Substitutions in a nanobody directed against a DUF503 domain-containing protein

The nanobody studied here covers a helix and the neighbouring β-strands of its target, a DUF503 domain-containing protein from Chloroflexota. This surface mixes acidic side chains with arginines and hydrophobic residues. All structures are models, and every effect on binding is a prediction drawn from them rather than a measurement.

Target sequence: MKVAVCRITLRLHDNRSLKGKRHVVRSLIDRLRHRFDASVAEVGDQDRLKSALIGVAVVNGGARHATDMMDRVVEYAETQLFEADIVDLERELIDLD

Starting nanobody sequence: QVQLVETGGGLVQPGGSLRLSCAASGFRFRFYYMGWARQVPGKGLEWVSYIRISGYAFYQDSVKGRFTISRDNAKSTVYLQMNSLKPEDTAVYYCATGFFGYGGRPQFDSWGQGTQVTVSS

Structure prediction before any mutation:
Amino acid sequence: MKVAVCRITLRLHDNRSLKGKRHVVRSLIDRLRHRFDASVAEVGDQDRLKSALIGVAVVNGGARHATDMMDRVVEYAETQLFEADIVDLERELIDLD
Amino acid sequence: QVQLVETGGGLVQPGGSLRLSCAASGFRFRFYYMGWARQVPGKGLEWVSYIRISGYAFYQDSVKGRFTISRDNAKSTVYLQMNSLKPEDTAVYYCATGFFGYGGRPQFDSWGQGTQVTVSS
Repeated sequence: MKVAVCRITLRLHDNRSLKGKRHVVRSLIDRLRHRFDASVAEVGDQDRLKSALIGVAVVNGGARHATDMMDRVVEYAETQLFEADIVDLERELIDLD
Repeated sequence: QVQLVETGGGLVQPGGSLRLSCAASGFRFRFYYMGWARQVPGKGLEWVSYIRISGYAFYQDSVKGRFTISRDNAKSTVYLQMNSLKPEDTAVYYCATGFFGYGGRPQFDSWGQGTQVTVSS
């Protein structure tokens, strides 16, 4: 059993309120959850106006499939961001066999 | 299929400079960390430098201040500018990519063919 995890660092352009940030972040999380079999949550920088940390985890039987799925998650996330950019990724593949 | 192709190696005098290039294909370059390692004669393989997608760069102590890693996401290319070269920098230099693991440690799992750098009078 493989678990792919990723921490996505977002930079939000010109955001000036926590309400505006929450809308961007919640929308992304909801779209990722809907599109993928993934656990997704905001995991840091909740009090920062221009930064957010998003955690993603996916389970797969094979390492290649888990890695490929995470790549698709990150690619899709990029296509769903209009006033934010992905500026960093930390990734790990956990083997529980 | 991940492909990494290094160029820019050669023979150079001590104190000289070289710029290594690594052209990448077969993966989403902008979402991966990139790095350089070298095979020093008689010492084995050692890491040299790596760069995160943010552009944040890390260096082995022996090259800090002399080498600069950079990336160009539009060209899917990573560079290593090597200045003030010393005979001990003589090695085969490899471009690499992989996972950036928990605790900030790179896990290289794909490598190029290497390019020879020789620093000699």

Residues are numbered sequentially along each chain, not by an antibody scheme, and belong to the nanobody unless identified as the target's. Initially, CDR1 lies mainly against the target helix around D71, E75 and E78, while CDR2 and CDR3 follow the target strand from V87 to E92. Each mutant is made from, and compared with, the reference, meaning the best design so far.

(1) Y102->F, in CDR3, is predicted to improve binding. The tyrosine makes only a backbone hydrogen bond to target E92. Phenylalanine keeps this bond and also packs against target V5, C6, R7, E90, R91 and E92. Without its hydroxyl, the ring probably settles more easily onto the nonpolar parts of these strand residues. The mutant becomes the reference.

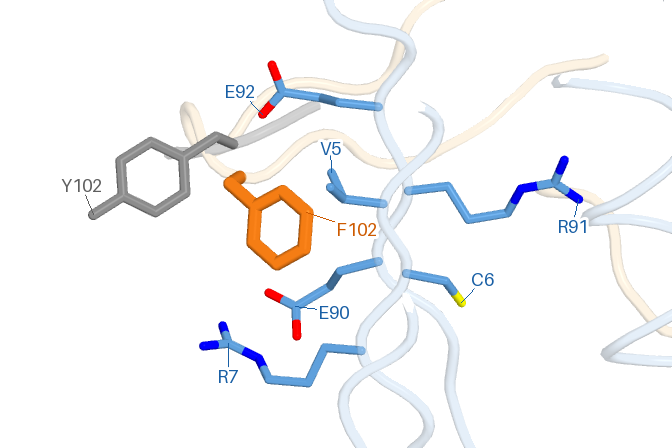
Y102->F beside target V5, C6, R7 and E90 to E92, with the old side chain gray, the new one orange and target residues blue, as in all close-ups. Only one of the repeated predictions is pictured each time, with dashes for its possible hydrogen bonds; a bond that most other predictions lack is treated as absent in the text.

(2) G98->A/F99->Y, also in CDR3, gives a predicted gain. F99 rests on target R91, whereas Y99 extends over target E92 and L93 as well, and R30 gains a salt bridge to target E75. Position 98 has no stable contact in either form, although alanine might stiffen the loop. The benefit cannot be assigned to either substitution, and both are carried forward.

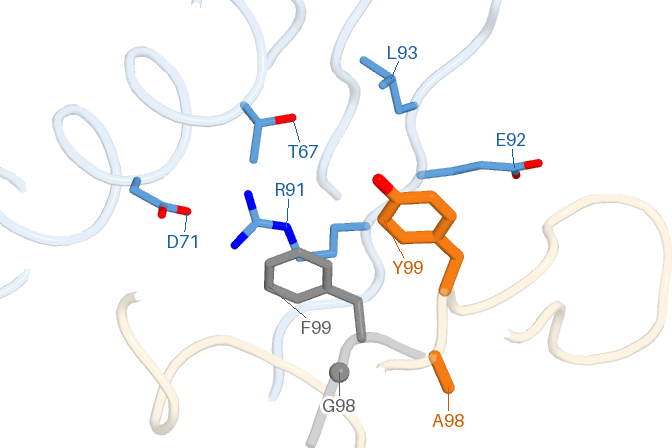
G98->A/F99->Y with target T67, D71, R91, E92 and L93.

(3) I53->V/F100->T is predicted to impair binding. In CDR2, the shorter valine still touches target D88 but no longer reaches target L89. In CDR3, threonine preserves the backbone hydrogen bond to target R91 but gives up the ring's packing on target E90. Both substitutions remove nonpolar surface, so either could be responsible, and neither is kept.

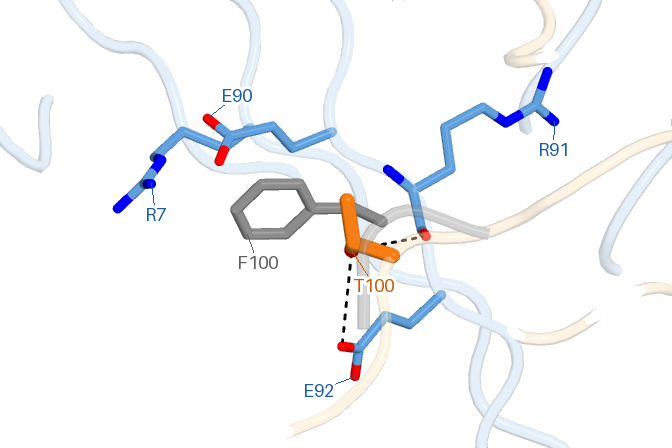
F100->T with target R7, E90, R91 and E92.

(4) For R52->T/F100->M, the predicted loss is large. R52, in CDR2, forms salt bridges with target D88 and E90, while the short, neutral threonine makes no lasting contact. M100 retains the backbone bond to target R91 but loses the packing on target E90. Removing a positive charge from this acidic stretch is a plausible main cause, although it is not tested alone. The reference stands.

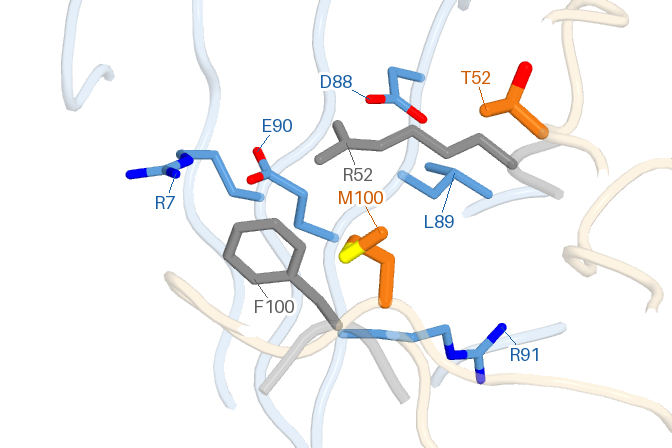
R52->T/F100->M with target R7 and D88 to R91.

(5) I53->R/Y99->Q is predicted to be severely damaging. In the reference, I53 packs on target D88 and L89, and Y99 on target R91 to L93. The mutant cannot be placed on the target with confidence, so its contacts are unknown. Flexible polar side chains may be poor replacements at these packing positions, and the pair is discarded.

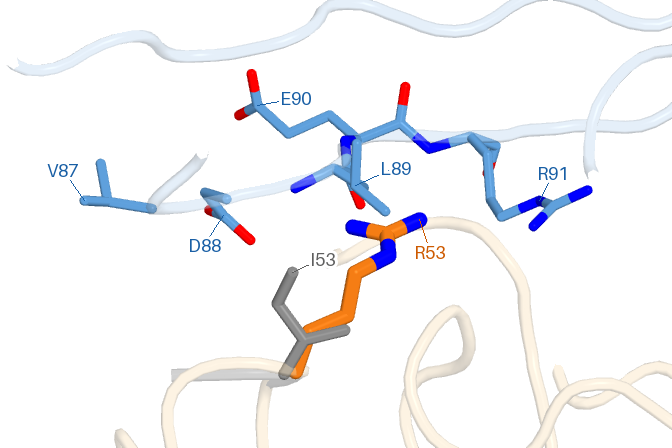
I53->R, laid onto the reference pose, with target V87 to R91.

(6) F31->L/Y33->D, in CDR1, is predicted to be advantageous. Like the phenylalanine, L31 packs on target E75, E78 and L89, but it leaves target D71, V74 and R91 and picks up target I86. D33 has no persistent contact, abandoning the tyrosine's hydrogen bonds and packing at target D88 and L89. The nanobody also shifts: R28 and R30 lose their salt bridges to target E75, R28 forms one with target E78, R30 packs against that same glutamate, and Y32 hydrogen-bonds to target E75. The gain may come from this reseating of the loop, since the substituted residues themselves lose contacts. Both enter the reference.

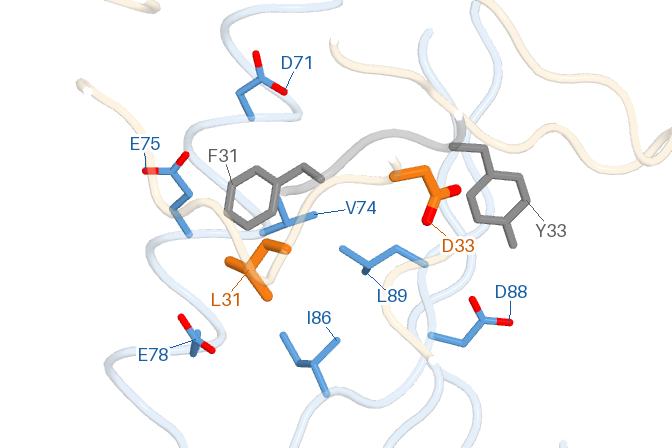
F31->L/Y33->D with target D71, V74, E75, E78, I86, D88 and L89.

(7) R28->T/Y32->T leads to a predicted loss. T28 packs on and hydrogen-bonds to target E75, but cannot replace the arginine's salt bridge to target E78. Y32 hydrogen-bonds to target D71 and E75 and lies against the former, whereas T32 makes no stable contact. Threonine seems to lack the charge of one residue and the reach of the other, and the mutant is set aside.

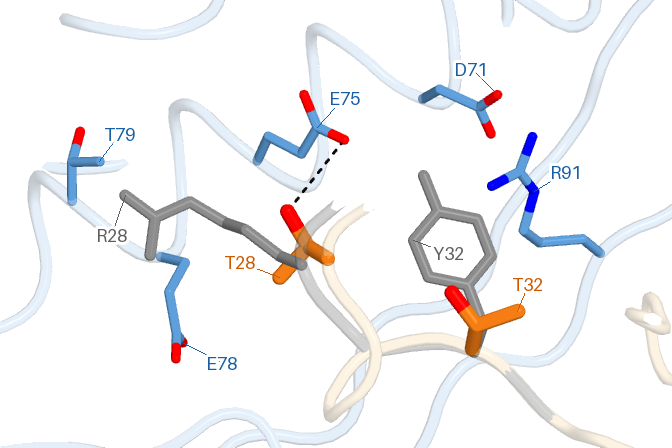
R28->T/Y32->T with target D71, E75, E78, T79 and R91.

(8) Y32->T/D33->A is also predicted to impair binding. The bonds from position 32 to target D71 and E75 disappear again, and R52 loses a hydrogen bond to the backbone of target L89. Neither aspartate nor alanine at 33 touches the target consistently. As the substitution shared with the previous mutant, Y32->T is the likelier cause, although it is never isolated. The reference is unchanged.

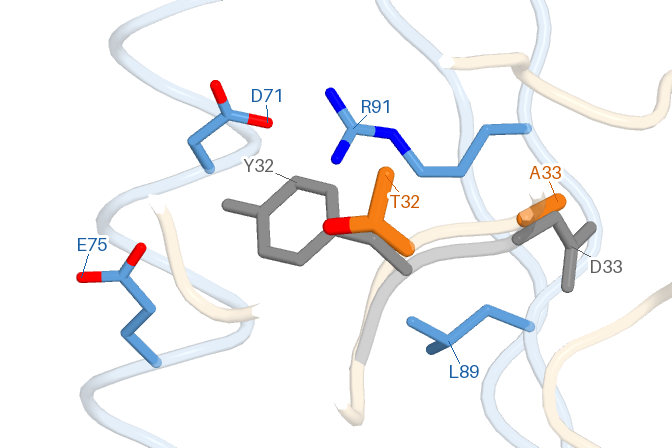
Y32->T/D33->A with target D71, E75, L89 and R91.

(9) On its own, I53->V is predicted to be damaging. Isoleucine spans target V87, D88 and L89, whereas valine reaches only the aspartate. A single methyl group thus appears to maintain contact with the hydrophobic residues on either side, which may also explain part of the loss in mutant 3. Isoleucine stays.

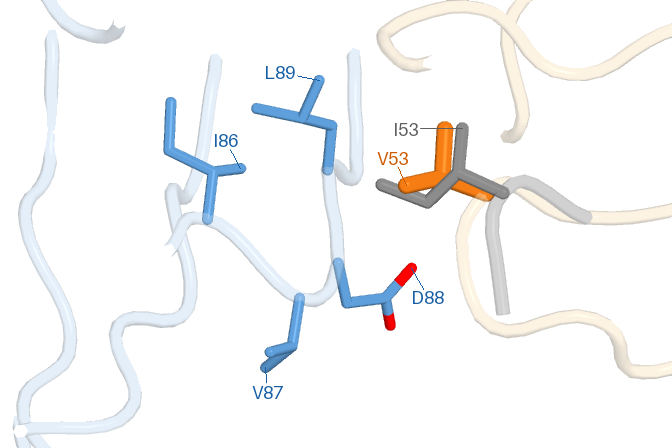
I53->V with target I86 to L89.

(10) I53->T/F102->I carries a large predicted loss. T53 only grazes target V87 and D88. I102 keeps its packing on target E90 and E92 and its backbone bond to the latter, but loses the ring's contacts with target V5, C6 and R7. Hydrophobicity alone therefore seems insufficient at 102, although the smaller, more polar residue at 53 probably shares the cost. Neither is retained.

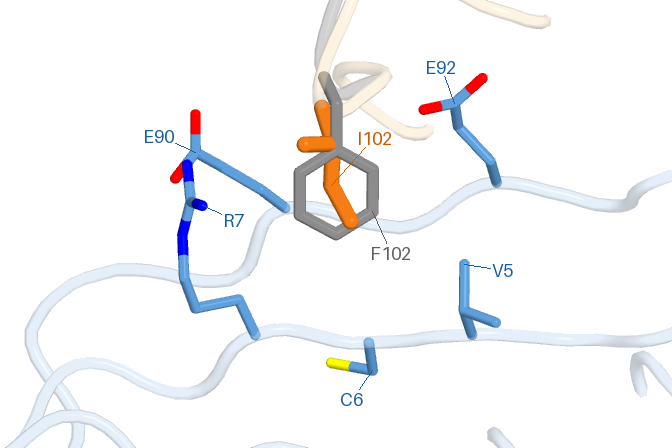
F102->I with target V5, C6, R7, E90 and E92.

(11) A57->T/G101->T is predicted to be tolerated, leaving binding about the same. Position 57, in CDR2, has no regular contact before or after. In CDR3, G101 only brushes target R91 and E92, while T101 packs on the glutamate. There is evidently room for a small side chain, but the added contact brings no clear benefit, and the reference is kept.

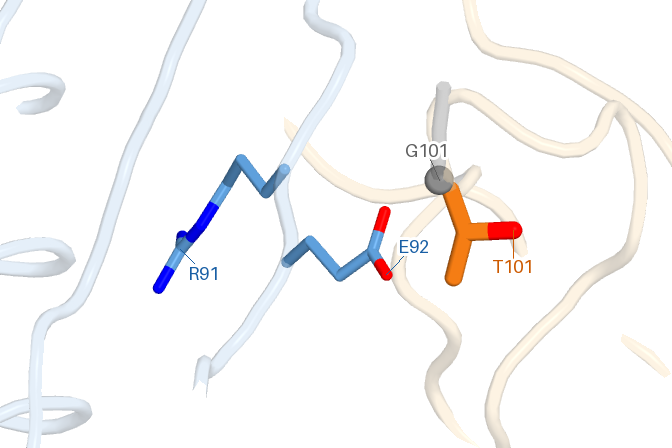
G101->T with target R91 and E92.

(12) R30->D is predicted to impair binding severely. The arginine packs against target E78, forms a salt bridge with it and hydrogen-bonds to the backbone of target I86. Aspartate loses these interactions and puts a negative charge near the glutamate, while L31 loses its packing on target I86 and L89. The charge reversal probably both repels the helix and unseats the adjacent leucine, so R30 remains.

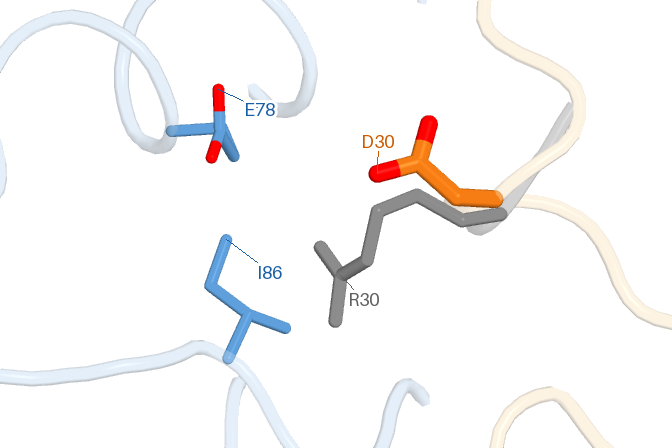
R30->D with target E78 and I86.

(13) Y99->F is predicted to be neutral. Both rings pack on target T67 and R91, and a new hydrogen bond from Q107 to the backbone of target L93 makes no evident difference. The hydroxyl appears dispensable in this setting, which cautions against crediting it with the gain in mutant 2. The reference keeps Y99.

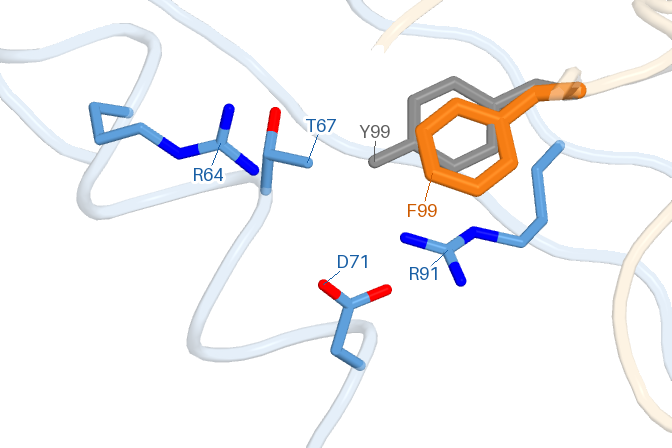
Y99->F with target R64, T67, D71 and R91.

(14) With R30->D/L31->W, a large loss is predicted. No reliable pose emerges to show what replaces the contacts of R30 with target E78 and I86, or of L31 with target E75, E78, I86 and L89. Tryptophan might crowd this site, but R30->D alone is already very costly, so little can be concluded about position 31. The mutant is dropped.

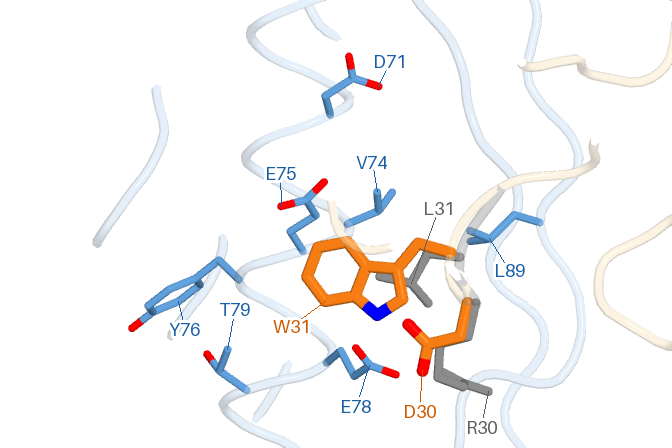
R30->D/L31->W, laid onto the reference pose, with target D71, V74, E75, Y76, E78, T79 and L89.

(15) Y99->D/G103->K, in CDR3, is predicted to be strongly damaging. Aspartate trades the ring's packing on target T67 and R91 for a like charge near target D71. Y32 also loses its hydrogen bond to that residue, and F100 its backbone bond to target R91. K103 forms a backbone hydrogen bond to target E92, which glycine scarcely touches. Repulsion and lost packing at 99 are the more likely explanation, although the lysine may contribute. Neither is adopted.

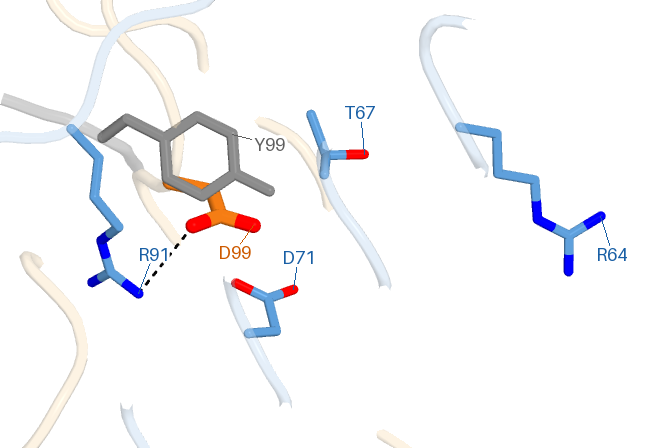
Y99->D with target R64, T67, D71 and R91.

(16) G101->Q/F102->R results in a predicted loss. Q101 adds packing on target E92. R102 makes a salt bridge and a backbone hydrogen bond with target E90, but forfeits the ring's broad packing and its bond to target E92, and brings a positive charge close to target R7. The new salt bridge apparently does not compensate, and the reference stands.

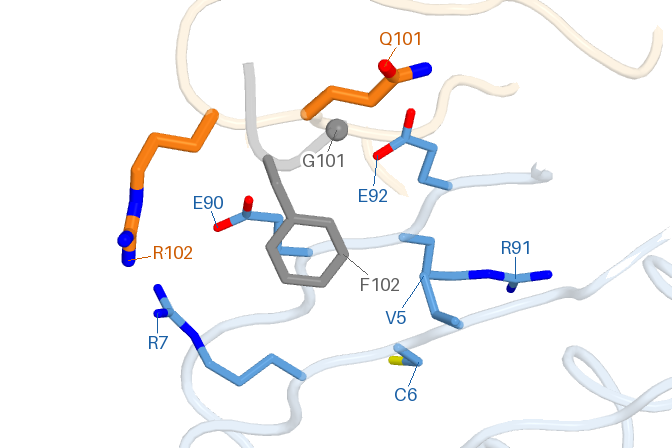
G101->Q/F102->R with target V5, C6, R7 and E90 to E92.

The best design overall is mutant 6, which carries F31->L/Y33->D/G98->A/F99->Y/Y102->F. It is predicted to bind far better than the starting nanobody, and its interface is modelled with confidence.

Final nanobody sequence: QVQLVETGGGLVQPGGSLRLSCAASGFRFRLYDMGWARQVPGKGLEWVSYIRISGYAFYQDSVKGRFTISRDNAKSTVYLQMNSLKPEDTAVYYCATAYFGFGGRPQFDSWGQGTQVTVSS

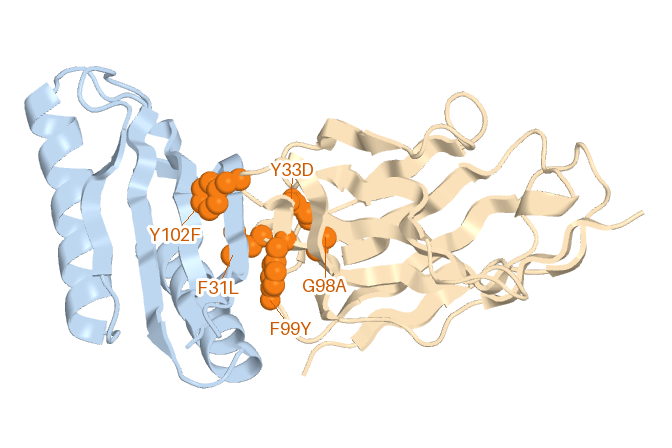
The final complex, with the target pale blue, the nanobody pale orange and side chains that differ from the start as orange spheres.

Against this target, the predictions favor positive or hydrogen-bonding side chains facing the acidic residues, and closely fitting nonpolar ones along the strands. At the helix, they favor arginine at 30 and probably at 28, both paired with target E78, and a tyrosine at 32 that reaches target D71 and E75. Leucine at 31 is favored together with aspartate at 33. Along the strands, the preferences are isoleucine at 53 over target V87 to L89, phenylalanine at 102 across target V5 to R7, E90 and E92, and probably arginine at 52 beside target D88. Either tyrosine or phenylalanine serves at 99, while 100 bonds to target R91 through its backbone. The predictions argue against acidic residues near target E78 or D71, a positive charge near target R7, and shorter side chains at 32, 52 and 53, although only the changes at 30 and 53 among these are tested alone.